# Tuning a nanobody against a bacterial cupin protein

The surface this nanobody covers is a patch of strands and loops on a bacterial cupin type-2 domain-containing protein. It mixes prolines, aromatic rings and aliphatic side chains with scattered charges. All structures and changes in binding described here come from computation, and none has been observed experimentally.

Target sequence: MEPVNIENLKQFSKEGFRPNIIYMGTRFKIPLICMEDGQFIPPHPSAAGIFYVVEGTAEFTIVGEVKEVGAGSIVIASHGTERGIKAKGRLVVIAFHIT

Starting nanobody: EVQLAESGGGLVEPGGSLRLSCAASGRTASSLDRGWGRQAPGKQRELVATIFKDGRTYYVDSVKGRFTISRDNAKNTVYLQMNSLKPEDTAVYYCNAFRIINDVMIDPSWGQGTQVTVSS

Numbering runs sequentially along each chain rather than following an antibody scheme.

## Trial 1: Phe52Gln/Phe98Tyr/Met105Pro/Asp107Ser

One mutation sits in CDR2, at position 52, and three in CDR3. The starting nanobody cannot be placed reliably on the target, so the old residues have no contacts to describe.

Predicted affinity rises, and all four are kept. Gln52 rests on target Pro45 and hydrogen bonds to Glu82, while Tyr98 and Pro105 meet target Pro42 and Ile41, respectively. Ser107 lies against target Gly16 and Phe17, bonding to the Phe17 backbone through both its hydroxyl and its own backbone. No single mutation can take the credit.

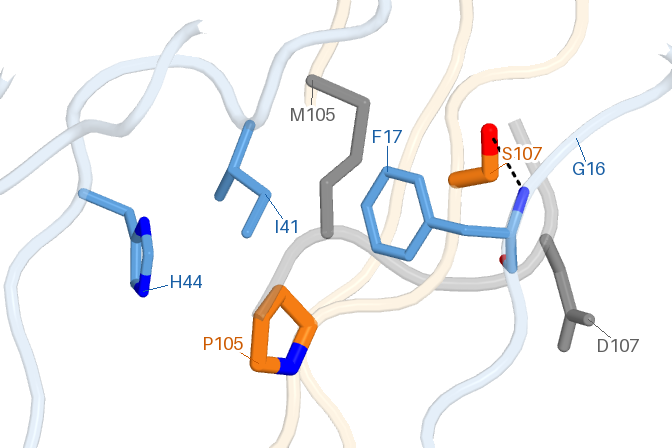
Met105Pro/Asp107Ser near target Gly16, Phe17, Ile41 and His44, with the old binder overlaid on the new pose, old side chains gray, new ones orange and target residues blue. These views use one predicted model apiece and draw its polar contacts as dashes; a bond that most other predictions lack is treated as absent in the text.

## Trial 2: Asp33His

Asp33, in CDR1, has no lasting contact with the target. The histidine variant ranks higher and becomes the best design so far. His33 only grazes target His44, so the benefit may come as much from removing a negative charge near the interface as from that touch. Binder Tyr58 also gains contact with target Gly64.

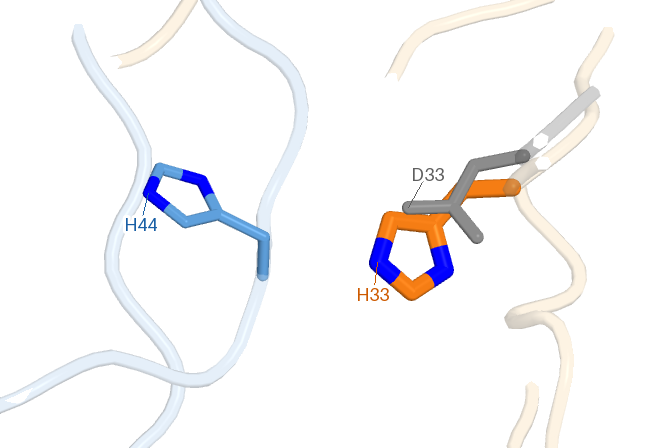
Asp33His beside target His44.

## Trial 3: Ile100Leu/Pro108Glu

In CDR3, Ile100 leans on target His44 and Pro108 on target Pro42. The double mutant is predicted to bind far more weakly and is dropped. It has no dependable pose. Trading a rigid, nonpolar ring for a carboxylate could spoil the fit against Pro42, though leucine's different branching may also matter.

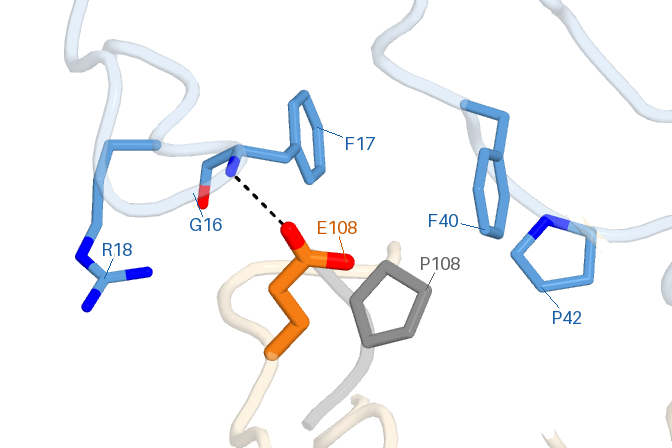
Pro108Glu with target Gly16, Phe17, Arg18, Phe40 and Pro42.

## Trial 4: Ala29Leu

Ala29 is a CDR1 residue with no consistent target partner. With leucine there, predicted affinity is essentially unchanged, and alanine stays. The larger side chain finds no partner either, which suggests that this position lies outside the interface.

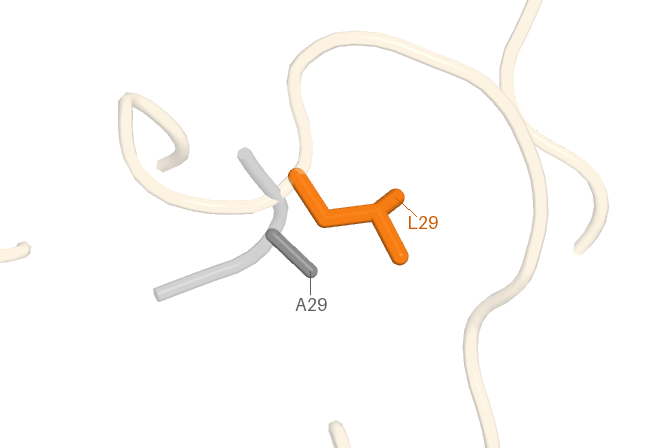
Ala29Leu, with no target residue close enough to draw.

## Trial 5: Ile100Glu

This time Ile100, the CDR3 residue against target His44, changes alone. The variant ranks far lower, so isoleucine remains. The nanobody no longer docks convincingly. Although glutamate can pair with a protonated histidine, this ring seems to need a nonpolar neighbor, and burying a charge beside it is probably costly.

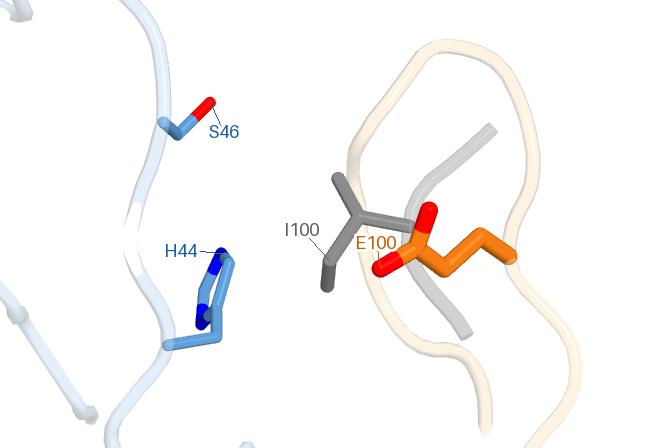
Ile100Glu near target His44 and Ser46.

## Trial 6: Gln52Arg

Gln52 of CDR2 touches target Pro45 and hydrogen bonds to Glu82. Predicted affinity falls sharply with arginine, and the mutation is discarded. A salt bridge to Glu82 looks plausible on paper, but no reliable complex emerges. The longer side chain may simply lack room.

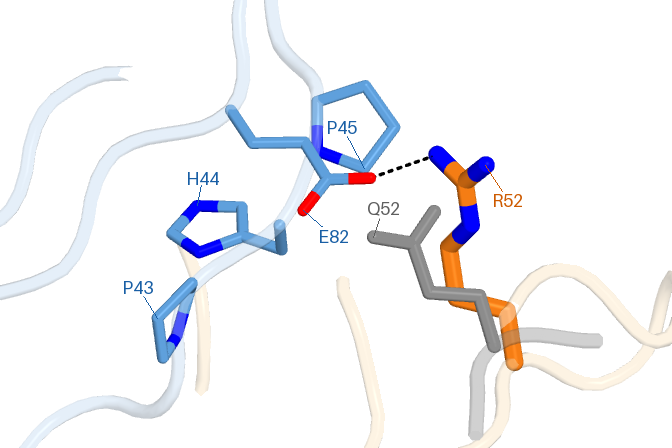
Gln52Arg with target Pro43, His44, Pro45 and Glu82.

## Trial 7: Thr50Pro/Tyr58Trp/Ile100Leu/Pro108Leu

In CDR2, Thr50 brushes target Pro42 and Pro43, while Tyr58 covers target Pro43, Thr61 and Gly64. In CDR3, Ile100 and Pro108 sit on target His44 and Pro42.

This combination ranks far below the best design so far and is set aside. Its placement on the target is uncertain. All four positions face the same short segment, so reshaping them together probably disrupts the fit, but their effects cannot be separated.

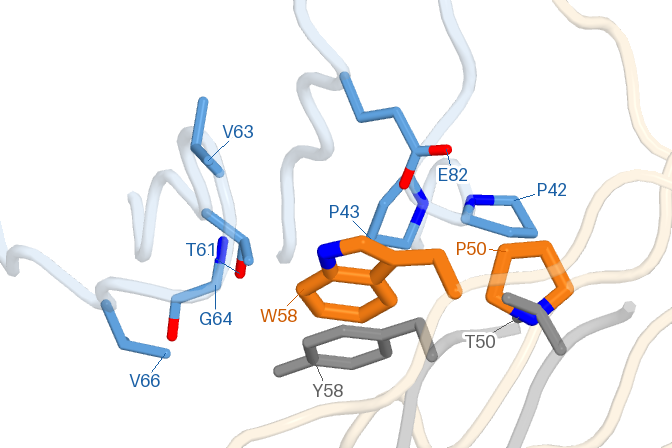
Tyr58Trp and Thr50Pro among target residues including Pro42, Pro43, Thr61 and Gly64.

## Trial 8: Ser107Gly

Ser107 in CDR3 nestles against target Gly16 and Phe17 and hydrogen bonds to the latter's backbone. The glycine version is predicted to bind more weakly, so serine is retained.

The bond between the backbones survives, but the packing and the hydroxyl's bond disappear. Binder Tyr58 and Pro108 lose their packing on target Gly64 and Pro42, and Asp103 loses its backbone bond to target His97. New contacts from Thr50 to target Pro42 and Pro105 to target Phe17 apparently do not compensate. Glycine's flexibility may let the loop shift.

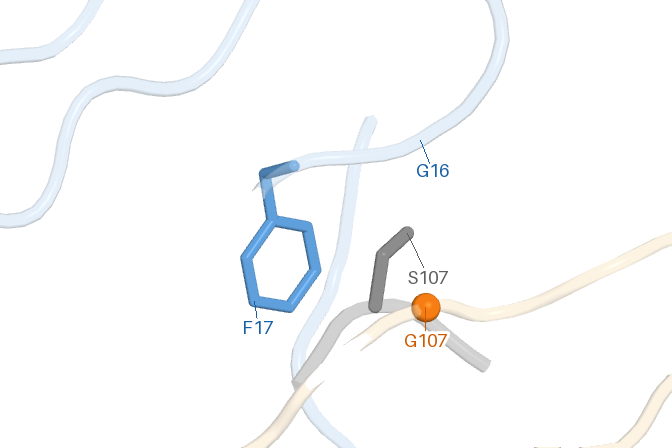
Ser107Gly beside target Gly16 and Phe17.

## Trial 9: Tyr98Pro/Ile100Leu/Asp103Ser/Ser107Thr

All four lie in CDR3. Tyr98 contacts target Pro42 and bonds to the Pro43 backbone, Ile100 meets target His44, and Ser107 holds target Gly16 and Phe17. Asp103 forms a salt bridge with target Lys29 and hydrogen bonds with Ser46, Ala47 and His97.

Predicted affinity falls steeply, and none is carried forward. There is no trustworthy pose to inspect. Losing the aspartate's polar network or the tyrosine's ring could each be responsible, but this trial isolates neither.

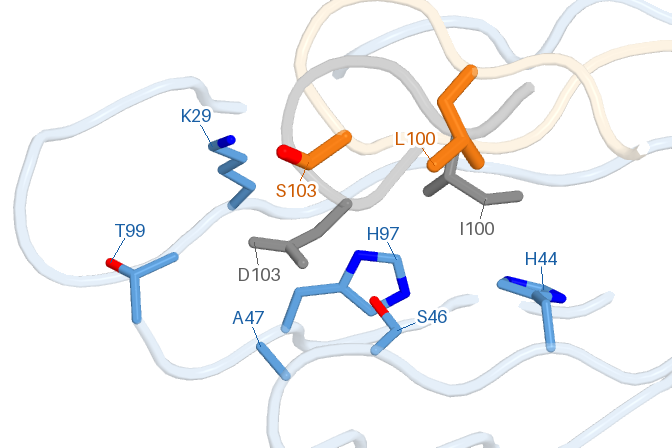
Asp103Ser and Ile100Leu with target Lys29, His44, Ser46, Ala47, His97 and Thr99.

## Trial 10: Asn96Ile/Ile101Val

Neither of these CDR3 residues touches the target consistently. The pair is predicted to bind more tightly, giving a new best design so far. Ile96 lightly contacts target Phe40 and Pro42, while Val101 remains without a partner. A hydrophobic side chain plausibly suits that nonpolar patch better than an amide, although Val101 could contribute indirectly.

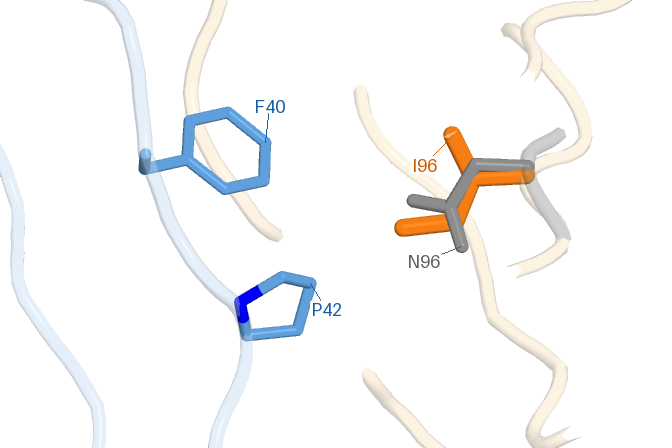
Asn96Ile near target Phe40 and Pro42.

## Trial 11: Ser107Leu

Ser107 still has its packing on target Gly16 and Phe17 and its bonds to the Phe17 backbone. Leucine ranks much lower and is not kept. Only the Gly16 contact remains, suggesting that the bulky side chain pushes CDR3 away from this target loop.

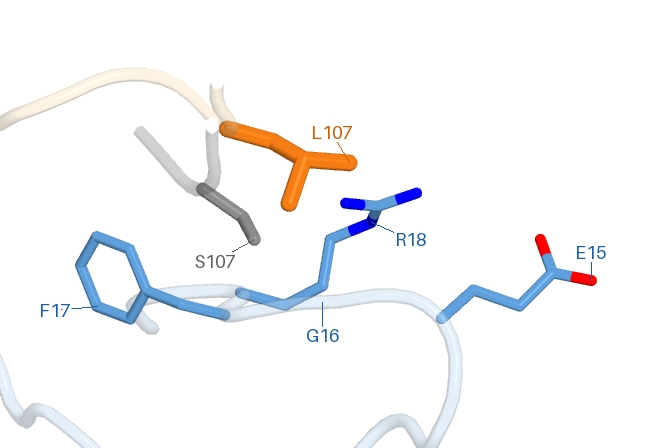
Ser107Leu with target Glu15, Gly16, Phe17 and Arg18.

## Trial 12: Gln52Tyr/Asn102Asp/Pro105Val/Ser107Gly

In the best design so far, Gln52 only skims target Pro43, His44, Pro45 and Glu82. CDR3's Asn102 touches target Met24 and bonds through its backbone to Lys29. Pro105 meets target Ile41, and Ser107 meets target Gly16 and Phe17.

Predicted affinity falls, and the set is rejected. Tyr52 packs against all the residues glutamine skimmed and bonds to the Pro43 and His44 backbone, while Val105 adds target His44. However, Asp102 merely rests on target Lys29, Gly107 keeps only its backbone bond, and Tyr58 leaves target Gly64. Ser107Gly, already unfavorable alone, may explain part of the loss.

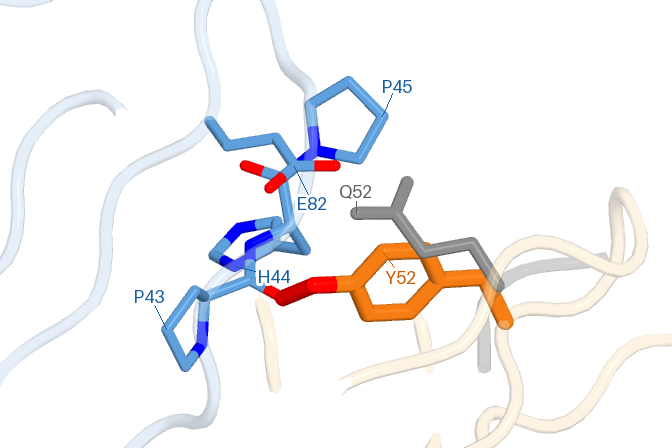
Gln52Tyr beside target Pro43, His44, Pro45 and Glu82.

## Trial 13: Gln52Phe/Tyr98Phe/Pro105Ala/Ser107Asp

Gln52 lies loosely by target Pro45 and its neighbors, and Pro105 lies on target Ile41. The hydroxyls of Tyr98 and Ser107 bond to the target backbone at Pro43 and Phe17.

The mutant is predicted to bind much more weakly and goes no further. Three mutations restore starting residues, and, as at the start, no clear binding mode appears. Removing both hydroxyls is one possible cause.

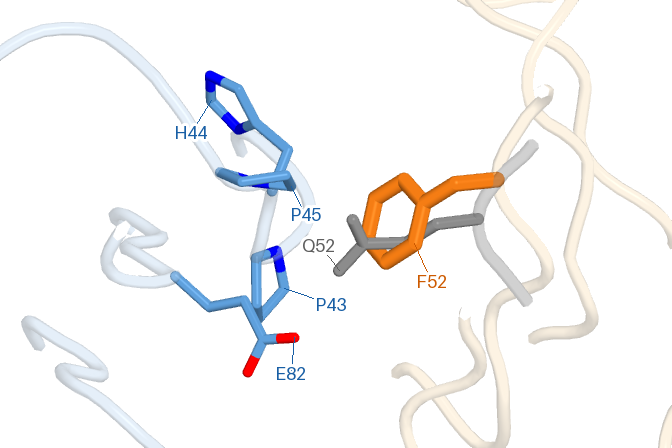
Gln52Phe near target Pro43, His44, Pro45 and Glu82.

## Trial 14: Gln52Val

Gln52, with its glancing contacts to target Pro43, His44, Pro45 and Glu82, now changes alone. The valine variant ranks higher and takes over as the best design so far.

Val52 packs against target Pro45 and Glu82. Nearby, binder Arg56 gains contact with Glu82 and a hydrogen bond to the target Gly80 backbone, although Ser107 loses its backbone-to-backbone bond with target Phe17. A compact nonpolar residue probably lets CDR2 settle more snugly.

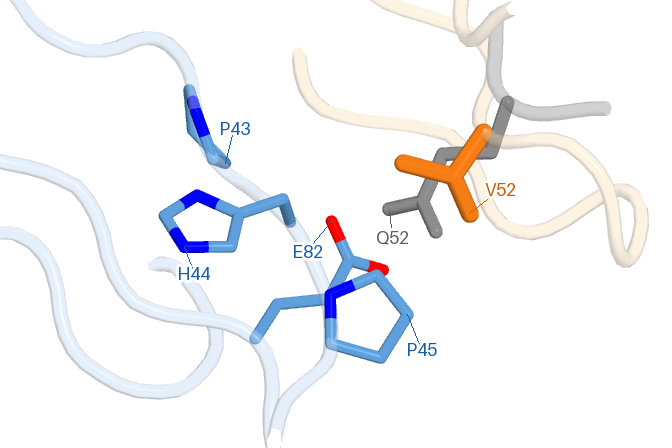
Gln52Val with target Pro43, His44, Pro45 and Glu82.

## Trial 15: Ser107Ala

Ser107 now touches target Gly16 and Phe17, with its hydroxyl still bonded to the Phe17 backbone. Alanine ranks about level, and serine stays. Ala107 preserves the packing without the hydrogen bond. Taken with glycine and leucine, this implies that a small side chain matters more here than the hydroxyl.

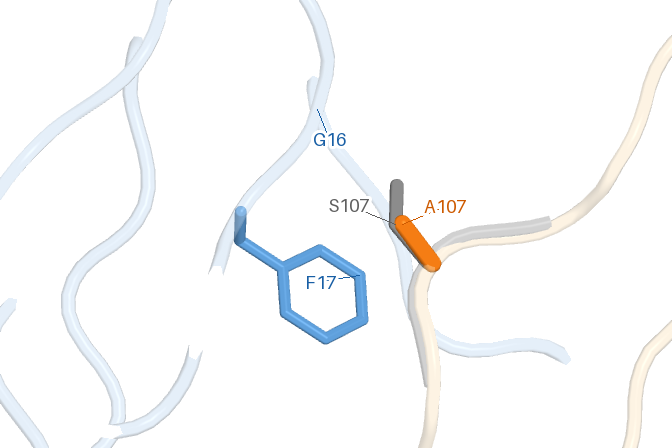
Ser107Ala beside target Gly16 and Phe17.

## Trial 16: Thr50Pro

Thr50 in CDR2 makes only faint contact with target Pro42 and Pro43. With proline, predicted affinity falls, so threonine is kept. Pro50 settles on target Pro43 and binder Leu47 reaches target Pro42, but Val52 loses target Glu82. Proline restricts the backbone and removes an amide hydrogen, which may distort the strand leading to Val52.

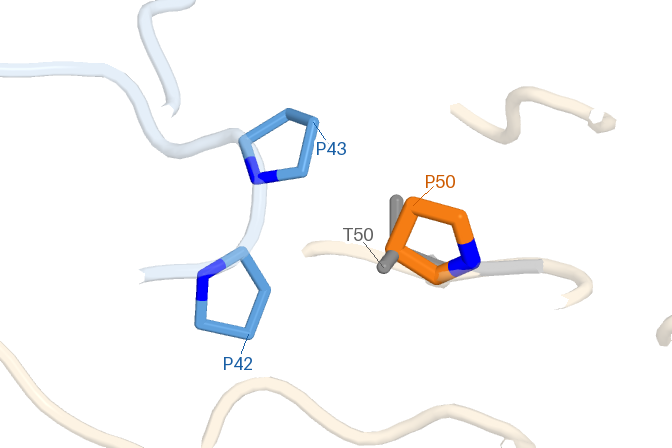
Thr50Pro near target Pro42 and Pro43.

## The final design

The best design overall comes from trial 14 and carries Asp33His/Phe52Val/Asn96Ile/Phe98Tyr/Ile101Val/Met105Pro/Asp107Ser. It ranks far higher than the start, with a confidently predicted interface.

Final sequence: EVQLAESGGGLVEPGGSLRLSCAASGRTASSLHRGWGRQAPGKQRELVATIVKDGRTYYVDSVKGRFTISRDNAKNTVYLQMNSLKPEDTAVYYCIAYRIVNDVPISPSWGQGTQVTVSS

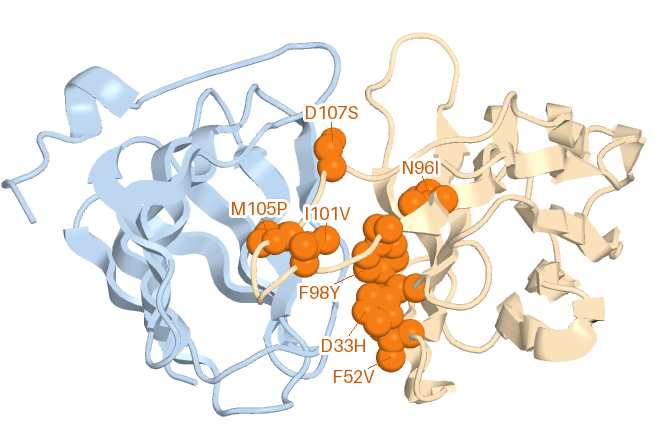
The whole final complex, with the target pale blue, the binder pale orange and side chains that differ from the start as orange spheres.

## What this target wants from a binder

The predictions favor nonpolar coverage of the target from Phe40 to Pro45. CDR3 supplies aliphatic Ile96 and Ile100, aromatic Tyr98, and Pro105 and Pro108, helped by Val52 and Tyr58 in CDR2 and framework Leu47 and Trp110. Binder Val104 covers another hydrophobic patch at target Pro19, Ile21 and Pro31.

Polar partners complete the modelled interface: binder Asp103 pairs with target Lys29, binder Arg56 with target Glu82, and binder Gln44 with target Asp37, though none is tested alone.

On the binder, the predictions prefer compact valine at 52, serine or alanine at 107, and histidine over aspartate at 33. They disfavor arginine at 52, glutamate at 100, proline at 50, and glycine or leucine at 107. Leucine at 100 is suspect, but appears only alongside other mutations.